Worked examples: a three-helix minibinder against a DUF2716 domain-containing protein

Target, a DUF2716 domain-containing protein from Exiguobacterium (possibly one domain of it): MKPWSWIPMTQAEDKKIWHVIDQQFQFAPSTTVFPSYHAPSPFITYEVDYEKREEIEQMLKRILTDLTVEGKRVMALDWNHQGYWIDPRRPFLRNEEGDWMIPAVPDGDYSFFIASDFRWGYLGHPWEGSITLFGEDMISAFQGTEIFMNEIRRG
Starting binder, 89 residues: MNEERLKILLRRLKRLAPDFFRVIENSDDKSEEEKEEAKKEIAEVVESVRKTFLENFDKMSEEEKVKSLIKATQQLSFALNEVIRRFRQ

Predicted complex (target, then binder):
């Protein structure tokens, strides 16, 4: 078993997961109409403060660890790119640019971190430059941090 | 400040096509001819985006650069997604 967090999803897993995302979130990628998905309630959408990228990374890894029972994994998704199952208790391997395999701050594609049972999630919107948190556990964990970002919407 | 976002967007733009080449190459249910055609389409999209959005990039203000990179990554992402959807059918 590899010692790092990022385990590539198979094509079958990727297809099944994105089918659920399309249906459950009504995912409709758009450059002009925001938001591109309907996150389950409760949710809060924040404008990303890109100057806090490293702080956001550290916070997200800690929250994913706190919300994920040992032995379970989180879905880390990048639209139309390789998706991963992650064990948040393991070191997050960085690619050759020094970045996470799936970015914590949206960098030009939709990047999502979602519980394997879809109970909570962290959805990055690259064109709006926003992060949508859904699920009471994720929202409460994020609001307990020192990271401040402007709220855009909630539901 | 948009400077950090600009760095992140530029790095992503460089990775989009190589990442999709990898997706295509790892598709065990496709012929080499199908893979080569898809890669050719990817290369054509990249060149079109480069010509459309990145000319005069160095002369732009930081705000203009961020807007240009957002549009470039949008265009590239949508066009490449269409190539991948057709390839996987």
């Amino acid at each position: 078993m590899k010692p790092w967090s990022w385990i590539p999803m198979t094509q079958a897993e990727d297809k099944k997961i994105w089918h659920v995302i399309d249906q459950q979130f009504q995912f409709a990628p758009s450059t002009t109409v925001f938001p591109s998905y309907h996150a389950p309630s409760p949710f809060i959408t924040y404008e990303v403060d890109y100057e806090k990228r490293e702080e956001i990374e550290q916070m997200l890894k800690r929250i994913l660890t706190d919300l994920t029972v040992e032995g379970k994994r989180v879905m880390a998704l990048d639209w139309n790119h390789q998706g991963y199952w992650i064990d948040p208790r393991r070191p997050f391997l960085r690619n050759e640019e020094g970045d996470w395999m799936i970015p914590a701050v949206p960098d030009g594609d939709y990047s999502f971190f979602i519980a394997s049972d879809f109970r909570w999630g962290y959805l990055g919107h690259p064109w709006e430059g926003s992060i949508t948190l859904f699920g009471e556990d994720m929202i409460s964990a994020f609001q307990g941090t020192e990271i401040f970002m402007n709220e855009i919407r909630r539901g | 400040m948009n400077e950090e976002r600009l760095k992140i967007l530029l790095r992503r733009l460089k990775r989009l096509a190589p990442d999709f080449f990898r997706v295509i190459e790892n598709s065990d249910d496709k012929s080499e001819e199908e893979k080569e055609e898809a890669k050719k389409e990817i290369a054509e999209v990249v060149e079109s985006v480069r010509k459309t959005f990145l000319e005069n990039f160095d002369k732009m203000s930081e705000e203009e650069k961020v807007k240009s990179l957002i549009k470039a990554t949008q265009q590239l992402s949508f066009a490449l997604n269409e190539v991948i959807r057709r390839f996987r059918q």

The binder meets the target with its first and third helices. The target's surface here is mostly loops, rich in acidic and aromatic residues. On helix 1, the binder's Glu4, Arg5 and Ile8 lie against the target's Tyr50, Arg11 pairs with Asp99, Arg12 pairs with Asp78, Asp107 and Asp109, and Phe20 covers Asn80 and His81. On helix 3, Ile70 and Gln74 rest against Trp127, Ser77 hydrogen-bonds to Asp109, and Phe78 reaches Trp79 and the stretch from Pro29 to Thr31. All structures and binding outcomes here come from a prediction model; none is measured. Each design below alters the baseline, meaning the best design so far.

Would binding shift, and which way, with the Leu16Val variant, a mutation in the middle of helix 1?
Prediction: it shifts upward. Leu16 only grazes the target's His81 and Asp109, and Val16 has no steady contact at all. Elsewhere, the binder's Glu4 gains contact with Glu51 and Thr73 with Gly108. Perhaps the smaller side chain lets the helix settle a little better. Leu16Val joins the baseline.

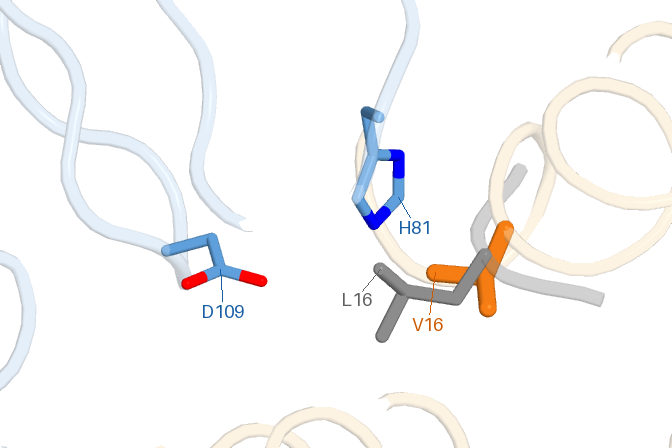
Close-up of Leu16Val, with the old side chain in gray, the new one in orange, and the target's His81 and Asp109 in blue. Only one of the repeated predictions is pictured each time, with dashes for its possible hydrogen bonds; the description keeps to bonds found in a majority of the models.

Thinking about Glu4Ala and Arg11Lys on helix 1, together with Asp28Lys in the loop after it. Worth it?
Prediction: probably not; binding is expected to fall. Glu4 touches the target's Tyr50 and Glu51 and forms a salt bridge with Arg53. Ala4 keeps the touch but has no charge to offer Arg53, a likely part of the loss. Lys11 keeps the salt bridge to Asp99 and adds a hydrogen bond to the backbone of Glu97, while residue 28 has no steady contact before or after. The pose also moves, and Phe20 loses Asn80 and His81, so the blame can't be assigned to one mutation. The baseline stands.

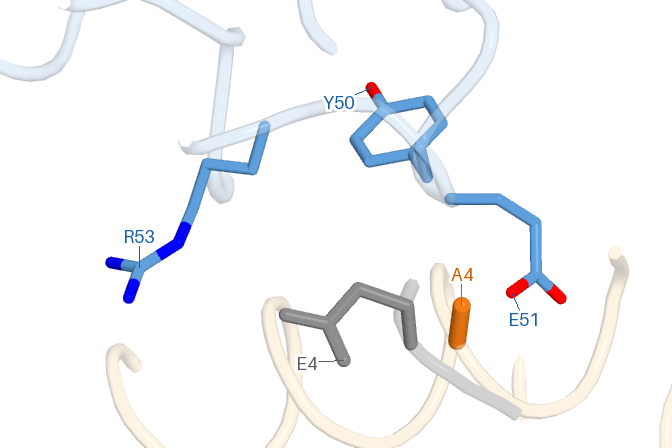
Close-up of Glu4Ala beside the target's Tyr50, Glu51 and Arg53.

Say what Glu4Leu plus Arg11Ser, both on helix 1, does to the interaction with the target.
Prediction: it loosens the interaction severely. In the baseline, Glu4 pairs with the target's Arg53 and Arg11 with Asp99. Leucine and serine carry no charge, so neither salt bridge can form, which probably contributes. The model finds no reliable placement for this variant, so its new contacts can't be read, nor the two effects separated. The baseline is unchanged.

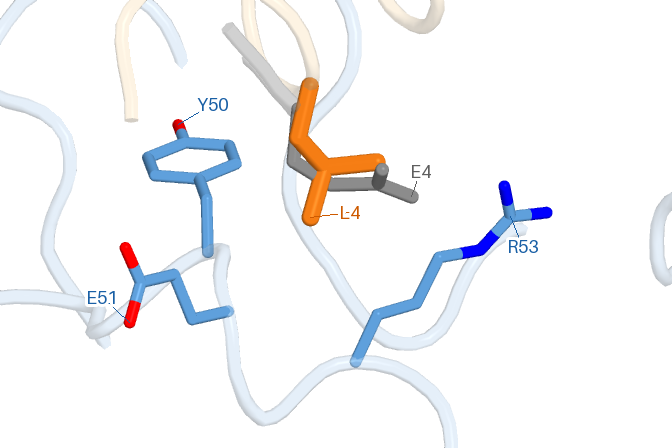
Close-up of Glu4Leu beside the target's Tyr50, Glu51 and Arg53.

Is binding impaired by Arg15Asn on helix 1 combined with Ser77Ile on helix 3?
Prediction: yes, badly impaired. Arg15 lies against the target's Glu97 and pairs with Asp107; Asn15 merely brushes Glu97. Ser77 touches Trp79 and Trp127 and hydrogen-bonds to Asp109, whereas Ile77 rests on Gly108. Both mutations swap polar or charged partnerships for weaker ones, a plausible cause, though the pair doesn't show which matters more. The binder's Asn81 picks up a hydrogen bond to Asp109, but Glu4 and Ile8 lose Arg53. The baseline stays.

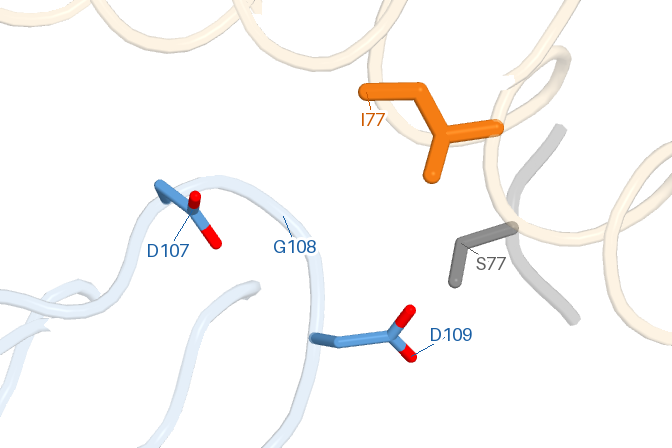
Close-up of Ser77Ile, the old binder laid onto the new pose, with the target's Asp107, Gly108 and Asp109.

Statement: Phe20Gly, toward the end of helix 1, would impair recognition of the target. True?
Prediction: true, recognition would be strongly impaired. Phe20 covers the target's Asn80 and His81, and Gly20 reaches neither. Glycine has no side chain, so the loss of that aromatic surface is the likely reason. A new hydrogen bond from the backbone of the binder's Gln89 to Lys15 doesn't make up for it. Phe20 remains in the baseline.

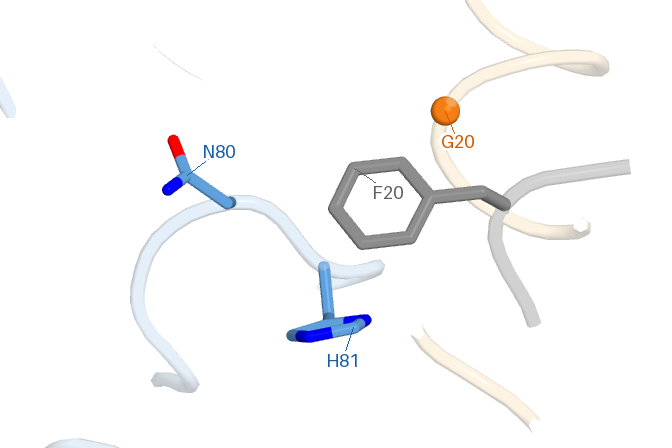
Close-up of Phe20Gly beside the target's Asn80 and His81.

Is the Phe78Leu variant, altered on helix 3, worth synthesizing if the goal is tighter binding?
Prediction: probably not; binding looks about the same. Phe78 spans the target's Pro29, Ser30, Thr31, Trp79 and Trp127, while Leu78 keeps only the two tryptophans. The binder's Thr73 also loses a hydrogen bond to Trp127. Leucine is still hydrophobic, which may be enough here, and the contacts with residues 29 to 31 seem to add little. The baseline keeps Phe78.

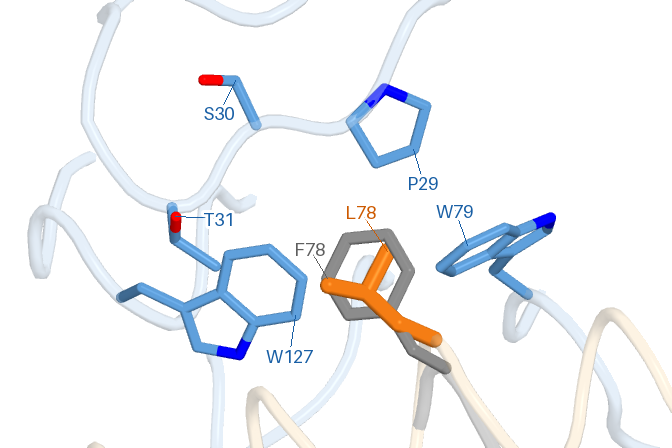
Close-up of Phe78Leu beside the target's Pro29, Ser30, Thr31, Trp79 and Trp127.

How does binding shift, if at all, with Met1Ser at the start of the chain and Arg88Asp near the end of helix 3?
Prediction: it shifts upward. The contacts don't explain why. Met1 has no steady contact and Ser1 only skims the target's Glu51. Arg88 gives up a salt bridge with Asp14, and the binder's Arg12 loses its pairing with Asp109. Both mutations enter the baseline, with the credit undivided.

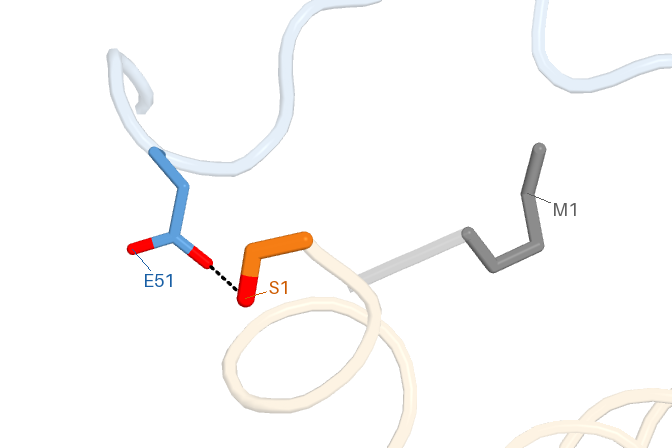
Close-up of Met1Ser, the old binder laid onto the new pose, with the target's Glu51.

Thinking about Asp19Glu on helix 1, Ser31Gly in a loop and Phe78Gln on helix 3. Worth it?
Prediction: probably, yes; a gain in binding is expected. Asp19 only brushes the target's His81, while Glu19 hydrogen-bonds to it, perhaps because glutamate is longer. Residue 31 has no steady contact either way, and Gln78 retains just a light touch on Trp79 and Asn80. Elsewhere, the binder's Arg22 gains a salt bridge with Glu96, Leu9 meets Asp107 and Lys67 meets Trp127, while Glu4 loses its salt bridge with Arg53. All three mutations join the baseline; none can be credited alone.

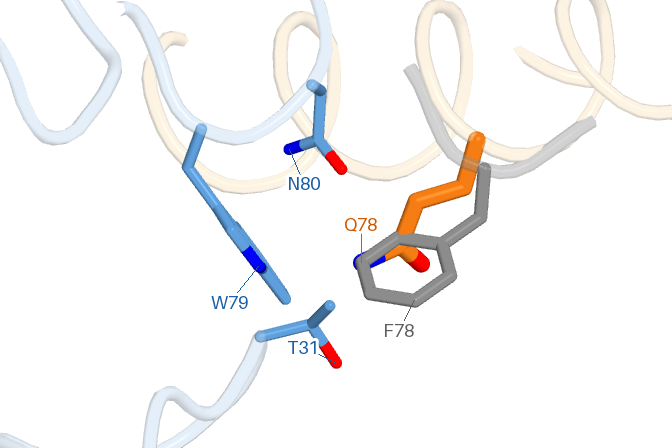
Close-up of Phe78Gln, the old binder laid onto the new pose, with the target's Thr31, Trp79 and Asn80.

Say what Asp58Pro, in a loop away from the target, does to the interaction.
Prediction: it loosens the interaction severely. Asp58 has no steady contact to lose, and the variant gets no trustworthy pose. Proline restricts the backbone, so the harm may come through the binder's own fold. Asp58 stays.

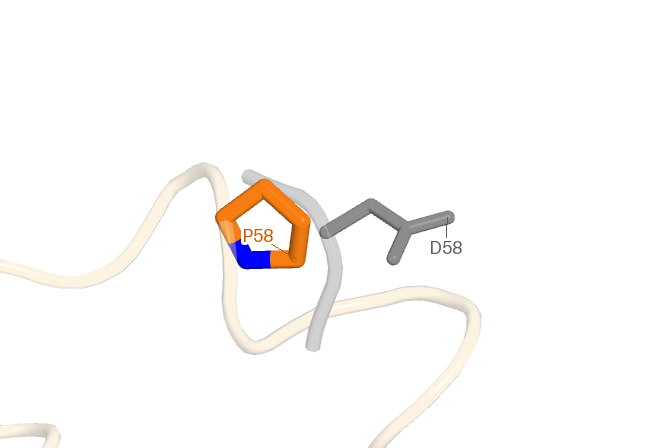
Close-up of Asp58Pro, the variant laid onto the earlier design's pose, where no target residue is close enough to be drawn.

Is binding impaired by Pro18Lys on helix 1?
Prediction: yes, badly impaired. Pro18 has no steady contact, whereas Lys18 forms a salt bridge with the target's Glu97. Meanwhile, the binder's Arg15 loses its contact with Glu97, Ile8 leaves Tyr50 and Glu4 leaves Glu51. The new charge pair seems not to repay those losses, though the contacts alone hardly account for so large a drop. The baseline keeps Pro18.

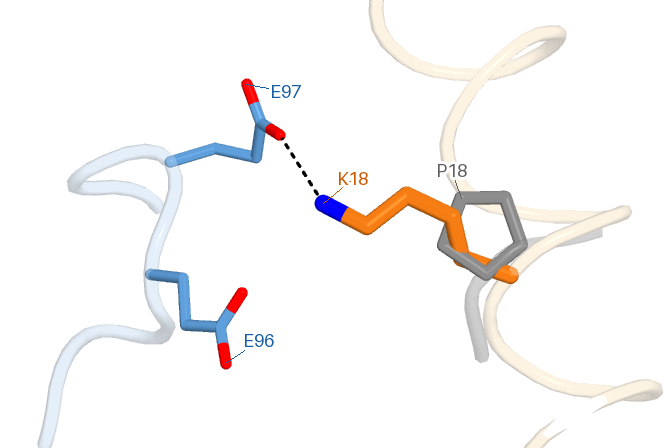
Close-up of Pro18Lys beside the target's Glu96 and Glu97.

Statement: Arg5Tyr on helix 1 with Thr73Val on helix 3 would impair recognition of the target. True?
Prediction: true, recognition would be strongly impaired. Arg5 lies on the target's Tyr50 and hydrogen-bonds to the backbone of Pro126 and Trp127; Thr73 sits against Gly108. Tyrosine has fewer hydrogen-bonding groups than arginine, which may cost some of that hold. With no dependable pose for the variant, the two mutations can't be told apart. The baseline is kept.

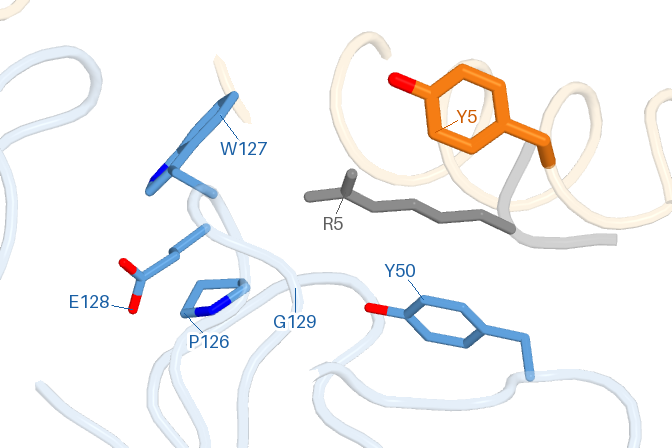
Close-up of Arg5Tyr beside the target's Tyr50, Pro126, Trp127, Glu128 and Gly129.

Is the Arg11Lys plus Arg12Lys variant, altered at neighboring positions on helix 1, worth synthesizing if the goal is tighter binding?
Prediction: no, it probably binds worse. Lys11 holds on to Asp99 and the backbone of Glu97. Lys12 keeps its salt bridge with the target's Asp78 but loses the one with Asp107 and the hydrogen bond to His81. Lysine has the same charge but fewer hydrogen-bonding groups, a likely handicap at position 12. Both arginines stay in the baseline.

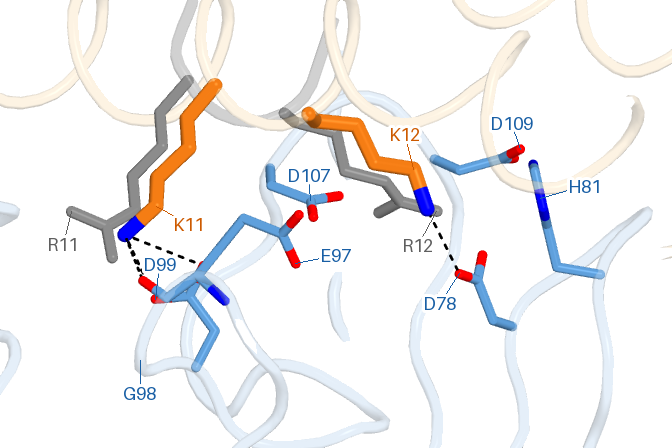
Close-up of Arg11Lys and Arg12Lys beside the target's Asp78, His81, Glu97, Gly98, Asp99, Asp107 and Asp109.

How does binding shift, if at all, with Leu9Phe and Arg22Met on helix 1 and Lys71Arg on helix 3?
Prediction: it shifts sharply downward. In the baseline, Leu9 touches the target's Asp107, Arg22 pairs with Glu96 and Lys71 lies against Trp127. Methionine has no charge for Glu96, one possible reason among three mutations. The model offers no firm pose to settle the matter. The baseline holds.

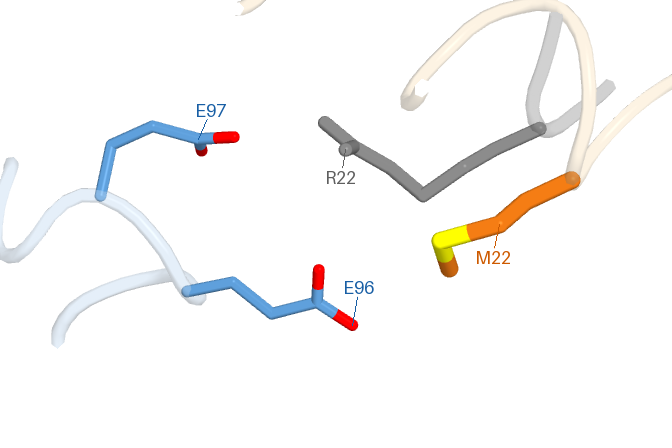
Close-up of Arg22Met, the variant laid onto the earlier design's pose, with the target's Glu96 and Glu97.

Thinking about Lys71Glu on helix 3. Worth it?
Prediction: not for binding; essentially no change is expected. Lys71 and Glu71 both rest against the target's Trp127. Because reversing the charge makes so little difference, charge is probably unimportant at this position. The baseline keeps Lys71.

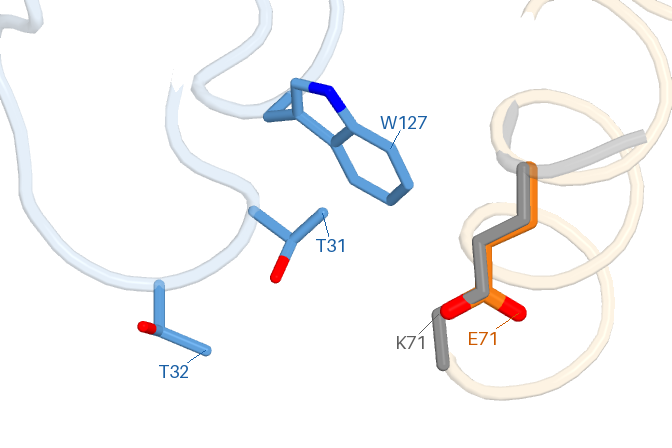
Close-up of Lys71Glu beside the target's Thr31, Thr32 and Trp127.

Say what Arg12Tyr with Glu19Thr, both on helix 1, does to the interaction with the target.
Prediction: it loosens the interaction severely. Arg12 pairs with the target's Asp78 and Asp107 and hydrogen-bonds to His81; Tyr12 turns up against Gly108 and Trp127 in a different pose. Thr19 still hydrogen-bonds to His81 and adds Asp109. Tyrosine can't replace arginine's positive charge, a likely factor, though the mutations come as a pair. The baseline stands.

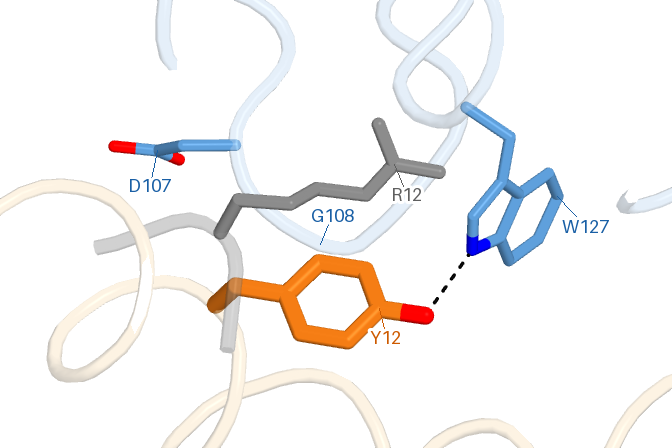
Close-up of Arg12Tyr, the old binder laid onto the new pose, with the target's Asp107, Gly108 and Trp127.

Is binding impaired by Asn81Tyr on helix 3?
Prediction: yes, badly impaired. Asn81 hydrogen-bonds to the backbone of the target's Asn80. Tyrosine is much bulkier and may not fit there, but the variant has no reliable pose to confirm it. Asn81 stays.

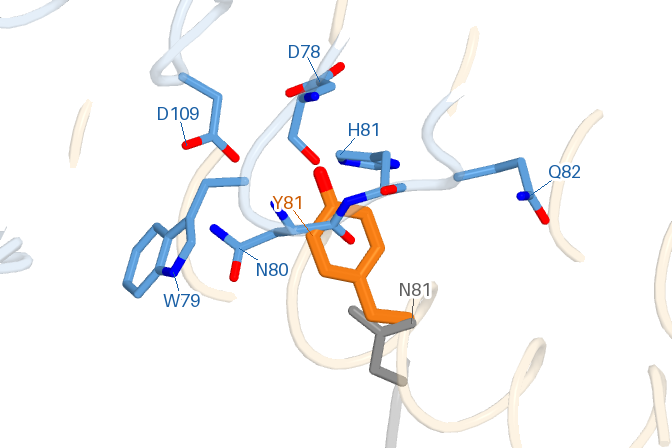
Close-up of Asn81Tyr, the variant laid onto the earlier design's pose, with the target's Asp78, Trp79, Asn80, His81, Gln82 and Asp109.

The overall best is therefore the baseline carrying Met1Ser, Leu16Val, Asp19Glu, Ser31Gly, Phe78Gln and Arg88Asp. It is predicted to bind far better than the starting design, with a confidently modelled interface.
Final binder: SNEERLKILLRRLKRVAPEFFRVIENSDDKGEEEKEEAKKEIAEVVESVRKTFLENFDKMSEEEKVKSLIKATQQLSQALNEVIRRFDQ

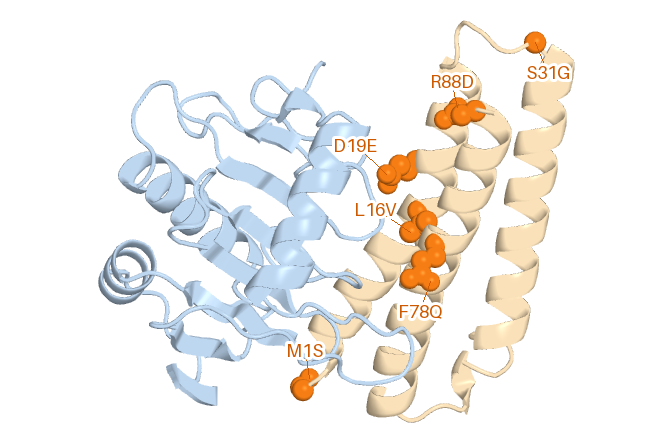
The whole final complex, with the target in pale blue, the binder in pale orange, and the side chains that differ from the start as orange spheres.

What does this target want from a binder? The predictions favor a helix 1 that brings positive charge to the target's acidic loops. Arg12, facing Asp78 and Asp107, is the clearest case: lysine and tyrosine there both appear in weaker designs, though always with a partner mutation. Arg11 at Asp99, Arg15 at Asp107 and Arg5 at the backbone of Pro126 and Trp127 look useful on similar, equally shared evidence. Position 20 wants an aromatic side chain over His81, since glycine alone is very costly. Position 16 prefers valine to leucine, and glutamate at 19 suits His81, though it arrives with two other mutations. Glu4 is less certain: replacing it accompanies losses, yet the best design does without its salt bridge to Arg53.

On helix 3, the predictions favor keeping a small polar residue at 81, beside Asn80, and probably at 77, while Ile70 and Gln74 rest against Trp127. Positions 71 and 78 are more forgiving: Lys71Glu and Phe78Leu each change little alone. What to avoid is bulk at 81, lost positive charge opposite the acidic loops, and changes at Pro18 or a proline at 58, where residues without steady target contact still matter greatly to the predicted outcome.